# Nanobody substitutions at the surface of PilP

The target was the type IV pilus assembly protein PilP from Rhodobacterales, possibly a single domain of it: MAESQTPKNVADTATIRAEIDLRRLSLLGVMGTEENPSALLRLPSGETAKVEPGTQVGRQVVAAIDDRGLALADHTGRTTWIQMPETRRGS

Starting nanobody, numbered sequentially along the chain: QVQLQESGGGLVQPGGSLRLSCTASESIYRFYLIGWYRQISGKERELVARILGSSKWIDYSDSVKGRFTITRDNTKNTVYLQMNSLKRGDTAVYYCNAIQPGRGSPGTIWGQGTQVTVSS

This is the structural model for those sequences.
């Protein structure tokens, strides 16, 4: 097992293009404006990535972000919704 | 309710060109993502080209890069797919697809599809 520390940019290209278990993705927070939303995701590796509409996550693309969640679209046009946890919205 | 209407499909010879249009019943500026997918007979539907509502990000499948161009005209609420150097393998039903804002989850909208047939 490798040490868990990685440079902040090393995972961007390789991890983004790899197949990712979407059930292991966590939506940590949403931020920005309605016009320029962004979100923080925890990847299956344990790393945190800041994403915006158009960011590639595995074989998906971030299609939308709002205050309740984040939509990923695959190459068939299928959408997966990742919901913001109740606890984070409540704080 | 938002609706998408495709047009421009038809029969064309190999090497020919077609331009598909997808017109929305409301402003496309509000869509998160809009684009084209195709279903080749006997295969799973696949991405052709898609564009973010902000218009700077465009995603093409490798099979169409350099031959197809997606563009958007916000004043006409229309997204175009210019298809050049068409091949028999491009024969498919082409669908327009959009993702719009929604409460809790975004809405996905599909058009009815338009047939493109590349045949000698």
């Amino acid at each position: 097992m490798a040490e868990s520390q990685t440079p902040k940019n090393v995972a961007d290209t390789a991890t983004i293009r790899a197949e990712i278990d979407l059930r292991r993705l966590s939506l940590l927070g949403v931020m920005g404006t309605e016009e320029n939303p962004s979100a923080l995701l925890r990847l299956p590796s344990g790393e945190t990535a800041k994403v915006e509409p158009g960011t590639q996550v595995g074989r998906q693309v971030v299609a939308a972000i709002d205050d309740r969640g984040l939509a990923l679209a695959d190459h068939t046009g299928r959408t997966t919704w990742i919901q913001m946890p109740e606890t984070r919205r409540g704080s | 309710q938002v609706q998408l209407q495709e047009s421009g499909g038809g029969l064309v010879q190999p090497g020919g060109s077609l331009r598909l249009s997808c017109t929305a019943s409301e402003s496309i500026y509000r869509f998160y993502l809009i684009g084209w997918y195709r279903q080749i007979s006997g295969k799973e539907r696949e991405l052709v080209a898609r564009i973010l509502g902000s218009s700077k990000w465009i995603d093409y499948s490798d099979s169409v890069k350099g031959r197809f161009t997606i563009t958007r005209d916000n004043t006409k609420n229309t997204v175009y797919l210019q298809m050049n150097s068409l091949k028999r393998g491009d024969t498919a039903v082409y669908y327009c697809n959009a993702i719009q804002p929604g409460r809790g989850s975004p809405g996905t909208i599909w058009g009815q599809g338009t047939q493109v047939t590349v045949s000698s």

Every structure and outcome here reflects a computed prediction of the interface, and none was measured at the bench.

## 1. Y32I, L33W and P106R

Together, Y32I and L33W in CDR1 and P106R in CDR3 were computed to be unfavorable. The original side chains had rested on small or nonpolar target residues: Y32 on A63 and A64, L33 on A63, and P106 on A71 and W81. The variant could not be placed reliably on PilP, so no new contacts could be read and no single substitution blamed.

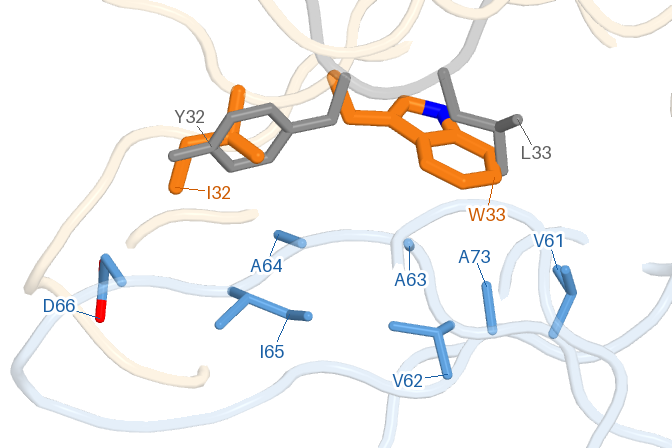
Y32I and L33W near target A63 and A64, with old side chains in gray, new ones in orange and target residues in blue. In every panel, a dashed line is a polar contact in that particular model; the text follows the consensus of the predictions, so the two can differ.

## 2. R50S and S105N

Pairing R50S in CDR2 with S105N in CDR3 was computed to be unfavorable. R50 had hydrogen-bonded to the backbone of target D74, and S105 had lain against target W81. Serine lacks arginine's reach, so that bond may have been missed, but the variant's position was too uncertain to tell.

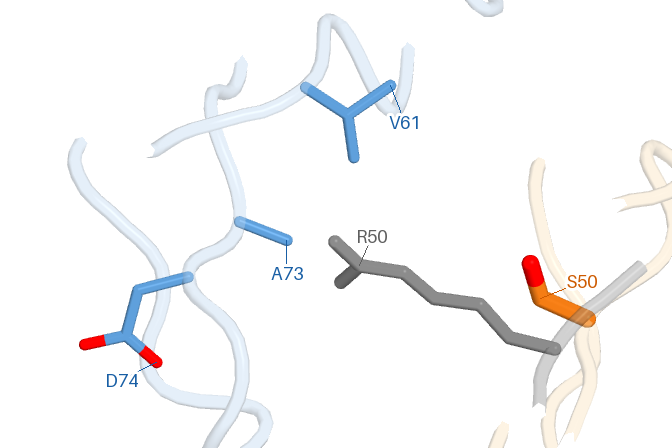
R50S with target V61, A73 and D74.

## 3. S55R and P101L

S55R in CDR2 and P101L in CDR3 were computed to be favorable. Neither original residue had made a lasting contact. R55 now formed a salt bridge with target E52 and a hydrogen bond to target N36, while L101 packed against target A64, D66 and W81. Charge pairing and nonpolar burial could both have helped, and both substitutions entered the parent sequence.

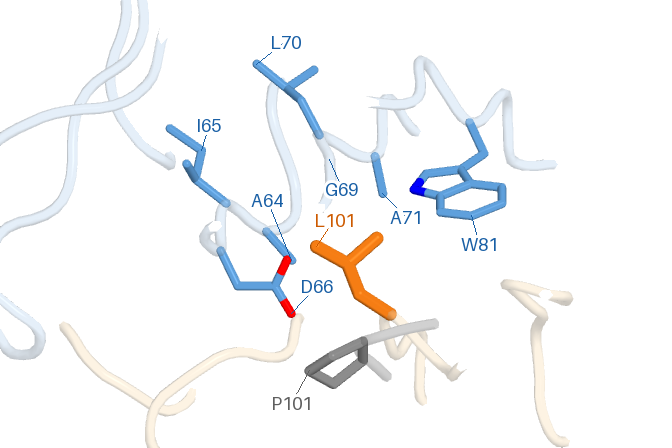
P101L near target A64, D66 and W81, with the old binder superposed on the new pose.

## 4. I58T

The CDR2 substitution I58T was computed to be favorable and was kept. Neither isoleucine nor threonine touched PilP consistently, so the contacts did not explain the gain.

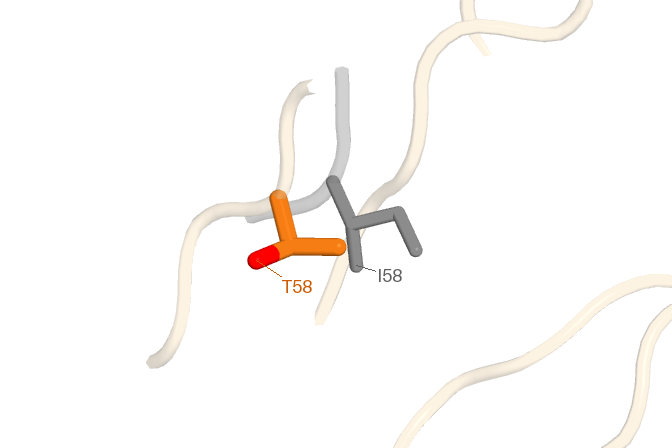
I58T, with no target residue near enough to draw.

## 5. L33H and L52F

The variant carrying L33H in CDR1 and L52F in CDR2 was computed to be unfavorable. H33 kept leucine's packing on target A63, added a hydrogen bond to its backbone and reached A64, while F52 sat on target P53 as leucine had. However, three CDR2 contacts disappeared: R50 with the target's D74 backbone, R55 with E52, and W57 with V61. The rings may have gained locally at the cost of shifting their neighbors.

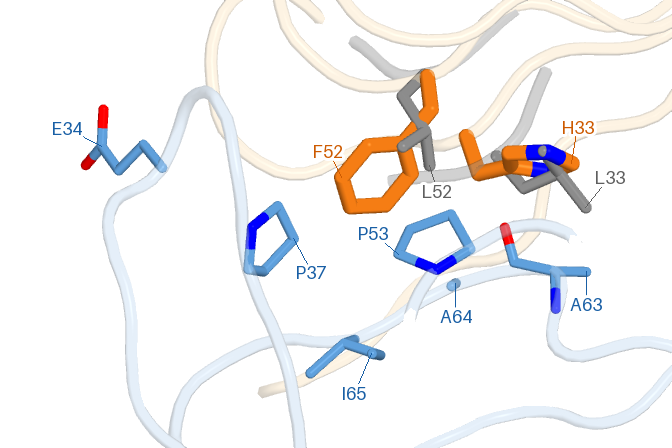
L52F and L33H near target P53, A63 and A64, with the old binder superposed on the new pose.

## 6. Y32F and P106L

In combination, Y32F and P106L were computed to be unfavorable. In the parent sequence, Y32 now hydrogen-bonded to the backbone of target E34 and packed on P37, P53 and A64. Lacking the hydroxyl, F32 only grazed target A63. L106 kept proline's contact with target W81 and added A71, which made position 32 the likelier source of the loss, though it was not tested alone.

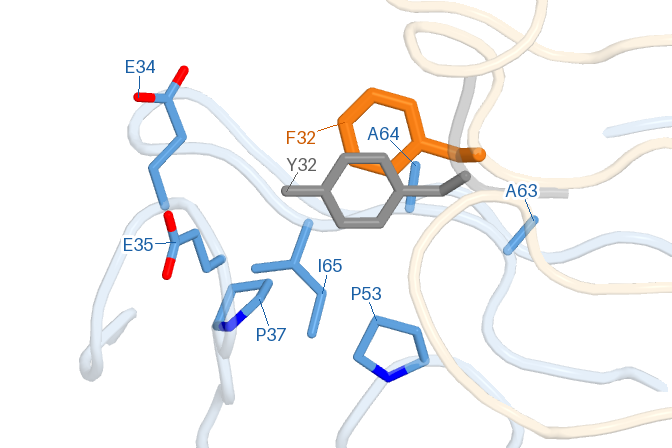
Y32F with target E34, P37, P53, A63 and A64.

## 7. I99V

I99V in CDR3 was computed to be neutral and was not retained. Valine covered target A63 and T79 just as isoleucine had, and binder R50 picked up a contact with target V61. The extra carbon of isoleucine appeared dispensable.

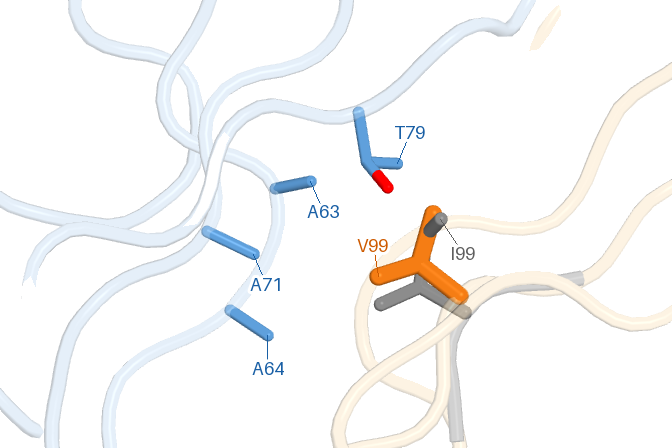
I99V with target A63, A64, A71 and T79.

## 8. Y29L, Y32H and P106A

As a set, Y29L, Y32H and P106A were computed to be favorable, and all three were carried forward. CDR1 position 29 had no stable contact before or after. Of tyrosine's target partners, H32 kept only A64, and A106 traded proline's packing on W81 for light contact with A71, T79 and W81.

Elsewhere, R50 gained packing on target V61, and the G104 backbone hydrogen-bonded to target W81. Smaller side chains may have let the loops settle, although the credit could not be divided. Evidently a design could improve without the hydrogen bond from Y32.

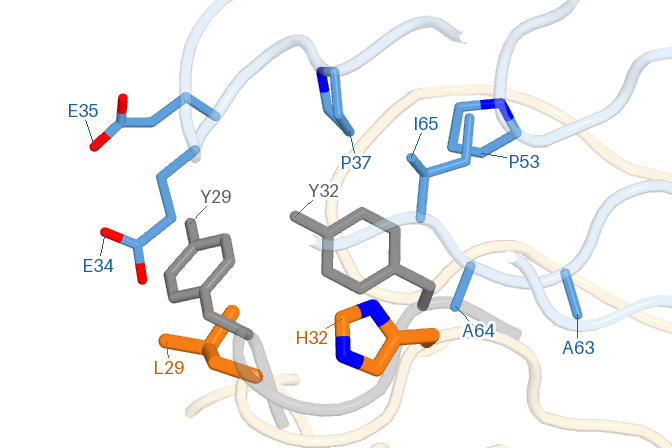
Y32H and Y29L, shown with target E34, P37, P53 and A64.

## 9. A106L

A106L was computed to make no real difference, so alanine stayed. Leucine packed properly on target A71, T79 and W81, which alanine had only brushed, but the G104 backbone lost its hydrogen bond to W81. The two effects may have cancelled.

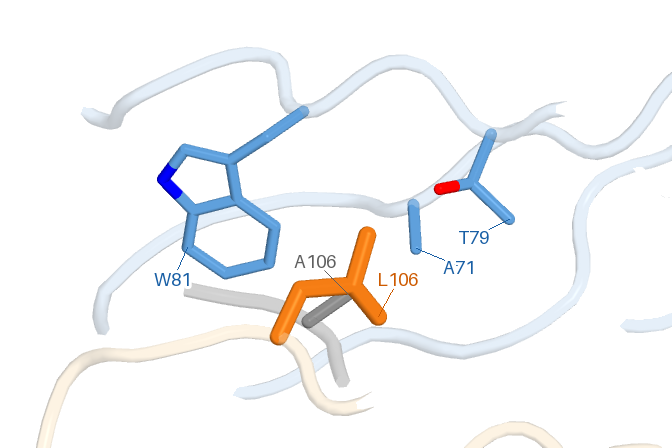
A106L with target A71, T79 and W81.

## 10. L101N and S105Y

Two CDR3 substitutions, L101N and S105Y, were computed to be unfavorable. Leucine had spanned target A64, D66 and W81, whereas polar asparagine only skimmed D66. Y105 made no more of W81 than serine had. The G104 hydrogen bond to W81 also went, as did a close approach of like charges between binder R103 and target R68. Lost nonpolar packing at 101 probably outweighed any electrostatic relief.

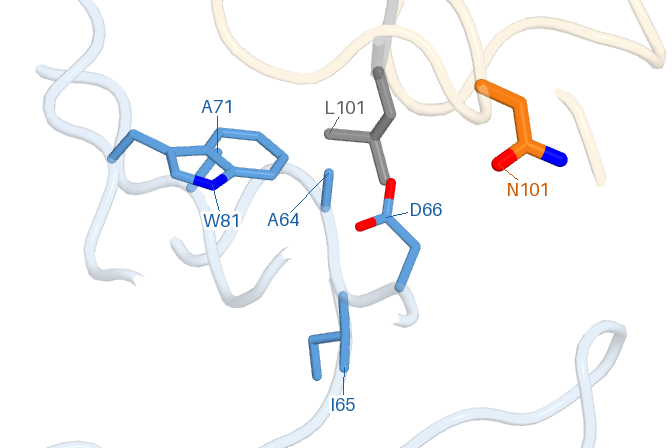
L101N with target A64, D66 and W81.

## 11. S105G and G107D

S105G with G107D, both in CDR3, was computed to be favorable and gave the new parent sequence. G105 lightly touched target R68 as well as W81, and D107, like the glycine before it, made no persistent contact.

The larger change lay nearby. The backbones of G102 and R103 both hydrogen-bonded to target R68, and the like-charge approach of R103 to R68 disappeared, at the cost of the G104 bond to W81. Glycine's flexibility may have let the loop rearrange, or aspartate may have offset its positive charge.

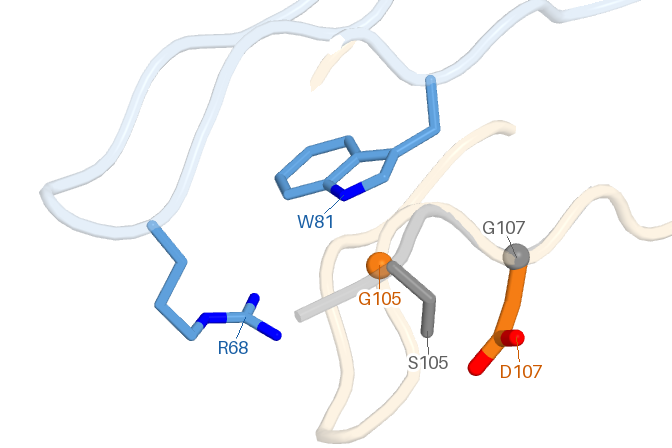
S105G and G107D, shown with target R68 and W81.

## 12. L33D and G105Q

Introducing L33D and G105Q was computed to be unfavorable. D33 still lay on target A63, putting a carboxylate against a methyl group, and Q105 brushed target W81 but no longer R68. Binder E44, L52 and L101 gained packing on target T76, A63 and I65, respectively. Against that, framework residues Y37 and L47 stopped packing on target H75, and R50 lost its bond to the D74 backbone. Burying a charge at 33 may have unsettled this part of the interface.

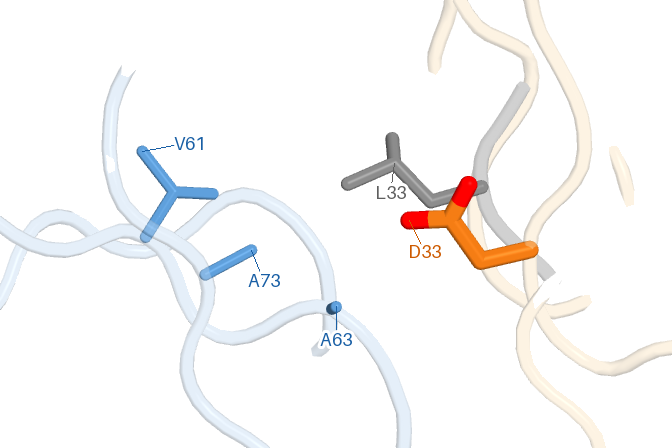
L33D with target V61, A63 and A73.

## 13. L33F

On its own, L33F was computed to be strongly unfavorable. Phenylalanine reached target V61 in addition to leucine's partner, A63, but the same three CDR2 contacts vanished as in variant 5: R50 with D74, R55 with E52, and W57 with V61. The ring probably crowded a space that suited leucine, which would also fit the results for the variants containing histidine and tryptophan here.

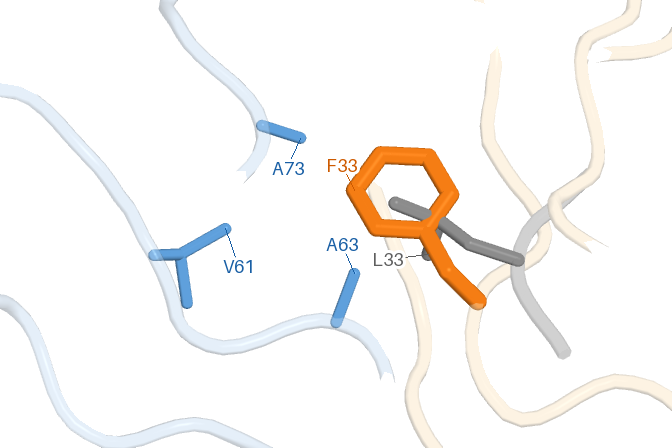
L33F with target V61, A63 and A73.

## 14. N97S and I99D

The CDR3 pair N97S and I99D was computed to be strongly unfavorable. N97 had only grazed target G77, while I99 had packed on target T79. No dependable complex emerged for the variant. A charge replacing a packed hydrocarbon was the more plausible cause, but this remained an inference.

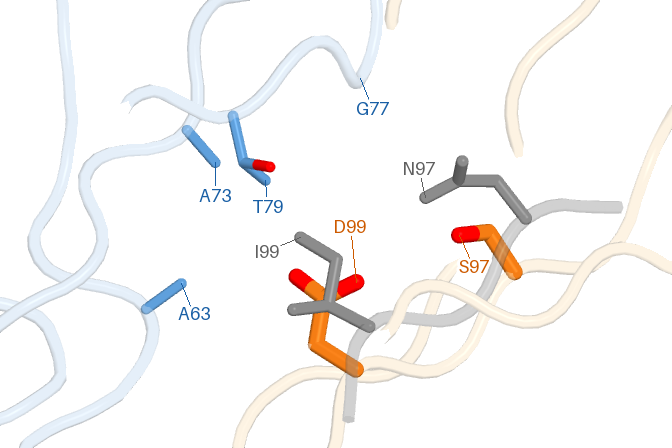
I99D and N97S with target A63, A73, G77 and T79.

## 15. G104S and A106M

G104S and A106M were computed to be about neutral, and neither was kept. S104 made the same glancing contact with target R68 as glycine. M106 packed on target A71, T79 and W81 more fully than alanine, yet, as with leucine, filling this site brought no net gain.

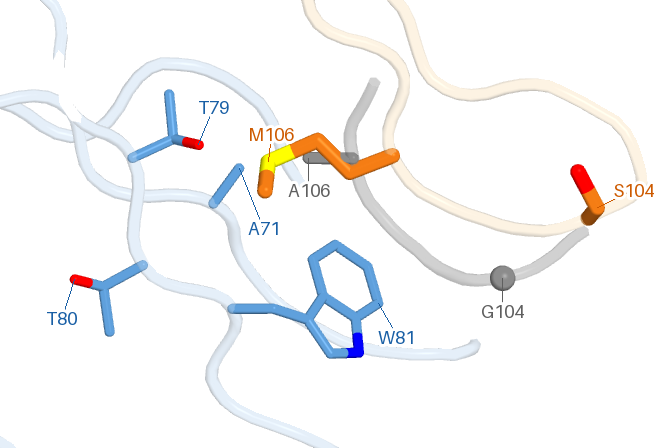
A106M and G104S, shown with target A71, T79 and W81.

## 16. G102L

For G102L, the effect was computed to be negligible, and glycine remained. The hydrogen bond to target R68 survived, as might be expected of a bond made by the binder's backbone, and the leucine side chain found no partner.

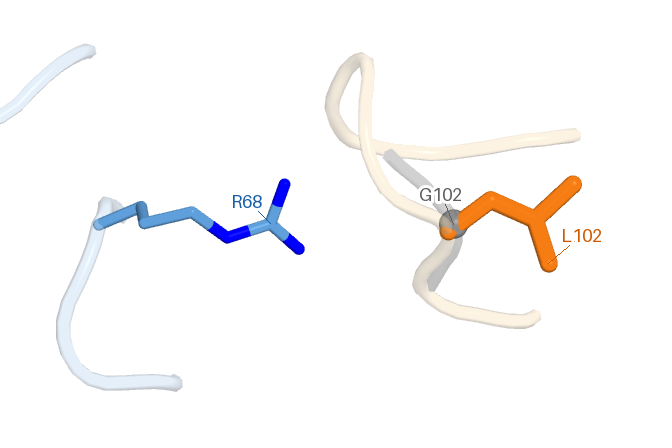
G102L with target R68.

## 17. I99T and G105W

The variant with I99T and G105W was computed to be unfavorable. Threonine only skimmed target A63 and T79, where isoleucine had packed on T79, and W105 made scant contact with target W81. Binder N97 gained a hydrogen bond to the target's G77 backbone, and G104 regained its bond to W81, but G102 and R103 both released target R68. Weaker packing at 99, a less flexible loop, or both could have been responsible.

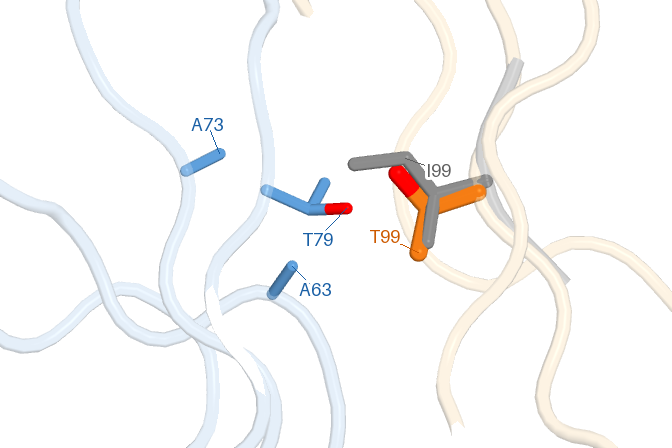
I99T with target A63, A73 and T79.

## The final design and what PilP favors

The best design was variant 11, carrying Y29L, Y32H, S55R, I58T, P101L, S105G, P106A and G107D. It was computed to be far more favorable than the start, with a confidently predicted interface.

Final sequence: QVQLQESGGGLVQPGGSLRLSCTASESILRFHLIGWYRQISGKERELVARILGSRKWTDYSDSVKGRFTITRDNTKNTVYLQMNSLKRGDTAVYYCNAIQLGRGGADTIWGQGTQVTVSS

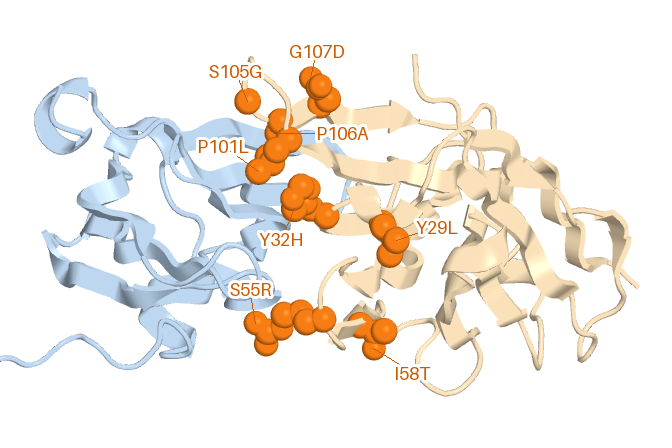
The whole final complex, with PilP in pale blue, the nanobody in pale orange and side chains that differ from the start as orange spheres.

The predictions favored moderately sized aliphatic side chains against the target's strands: leucine at binder position 33 on A63, isoleucine or valine at 99 on T79, and leucine at 101 across A64, D66 and W81. Binder H32 covered target A64, L52 covered P53, and W57 lay on G54 and V61.

The favored polar contacts came from arginine at 50, reaching the target's D74 backbone, arginine at 55, pairing with E52, and a CDR3 with glycine at 105 whose backbone met R68. Binder T108 hydrogen-bonded to target T79, and framework residues Y37, R45, L47 and W110 held the target's H75–G77 turn, though these were never varied. Threonine was preferred at 58 for reasons the contacts did not reveal.

The predictions argued most clearly against a bulky ring at 33. With less certainty, since the substitutions came in groups, they also disfavored polar or charged residues at 33, 99 and 101, a short side chain at 50, and larger ones at 105. Extra bulk at 102 or 106 brought no predicted benefit, and new contacts were a poor bargain when CDR2 lost its hold in exchange.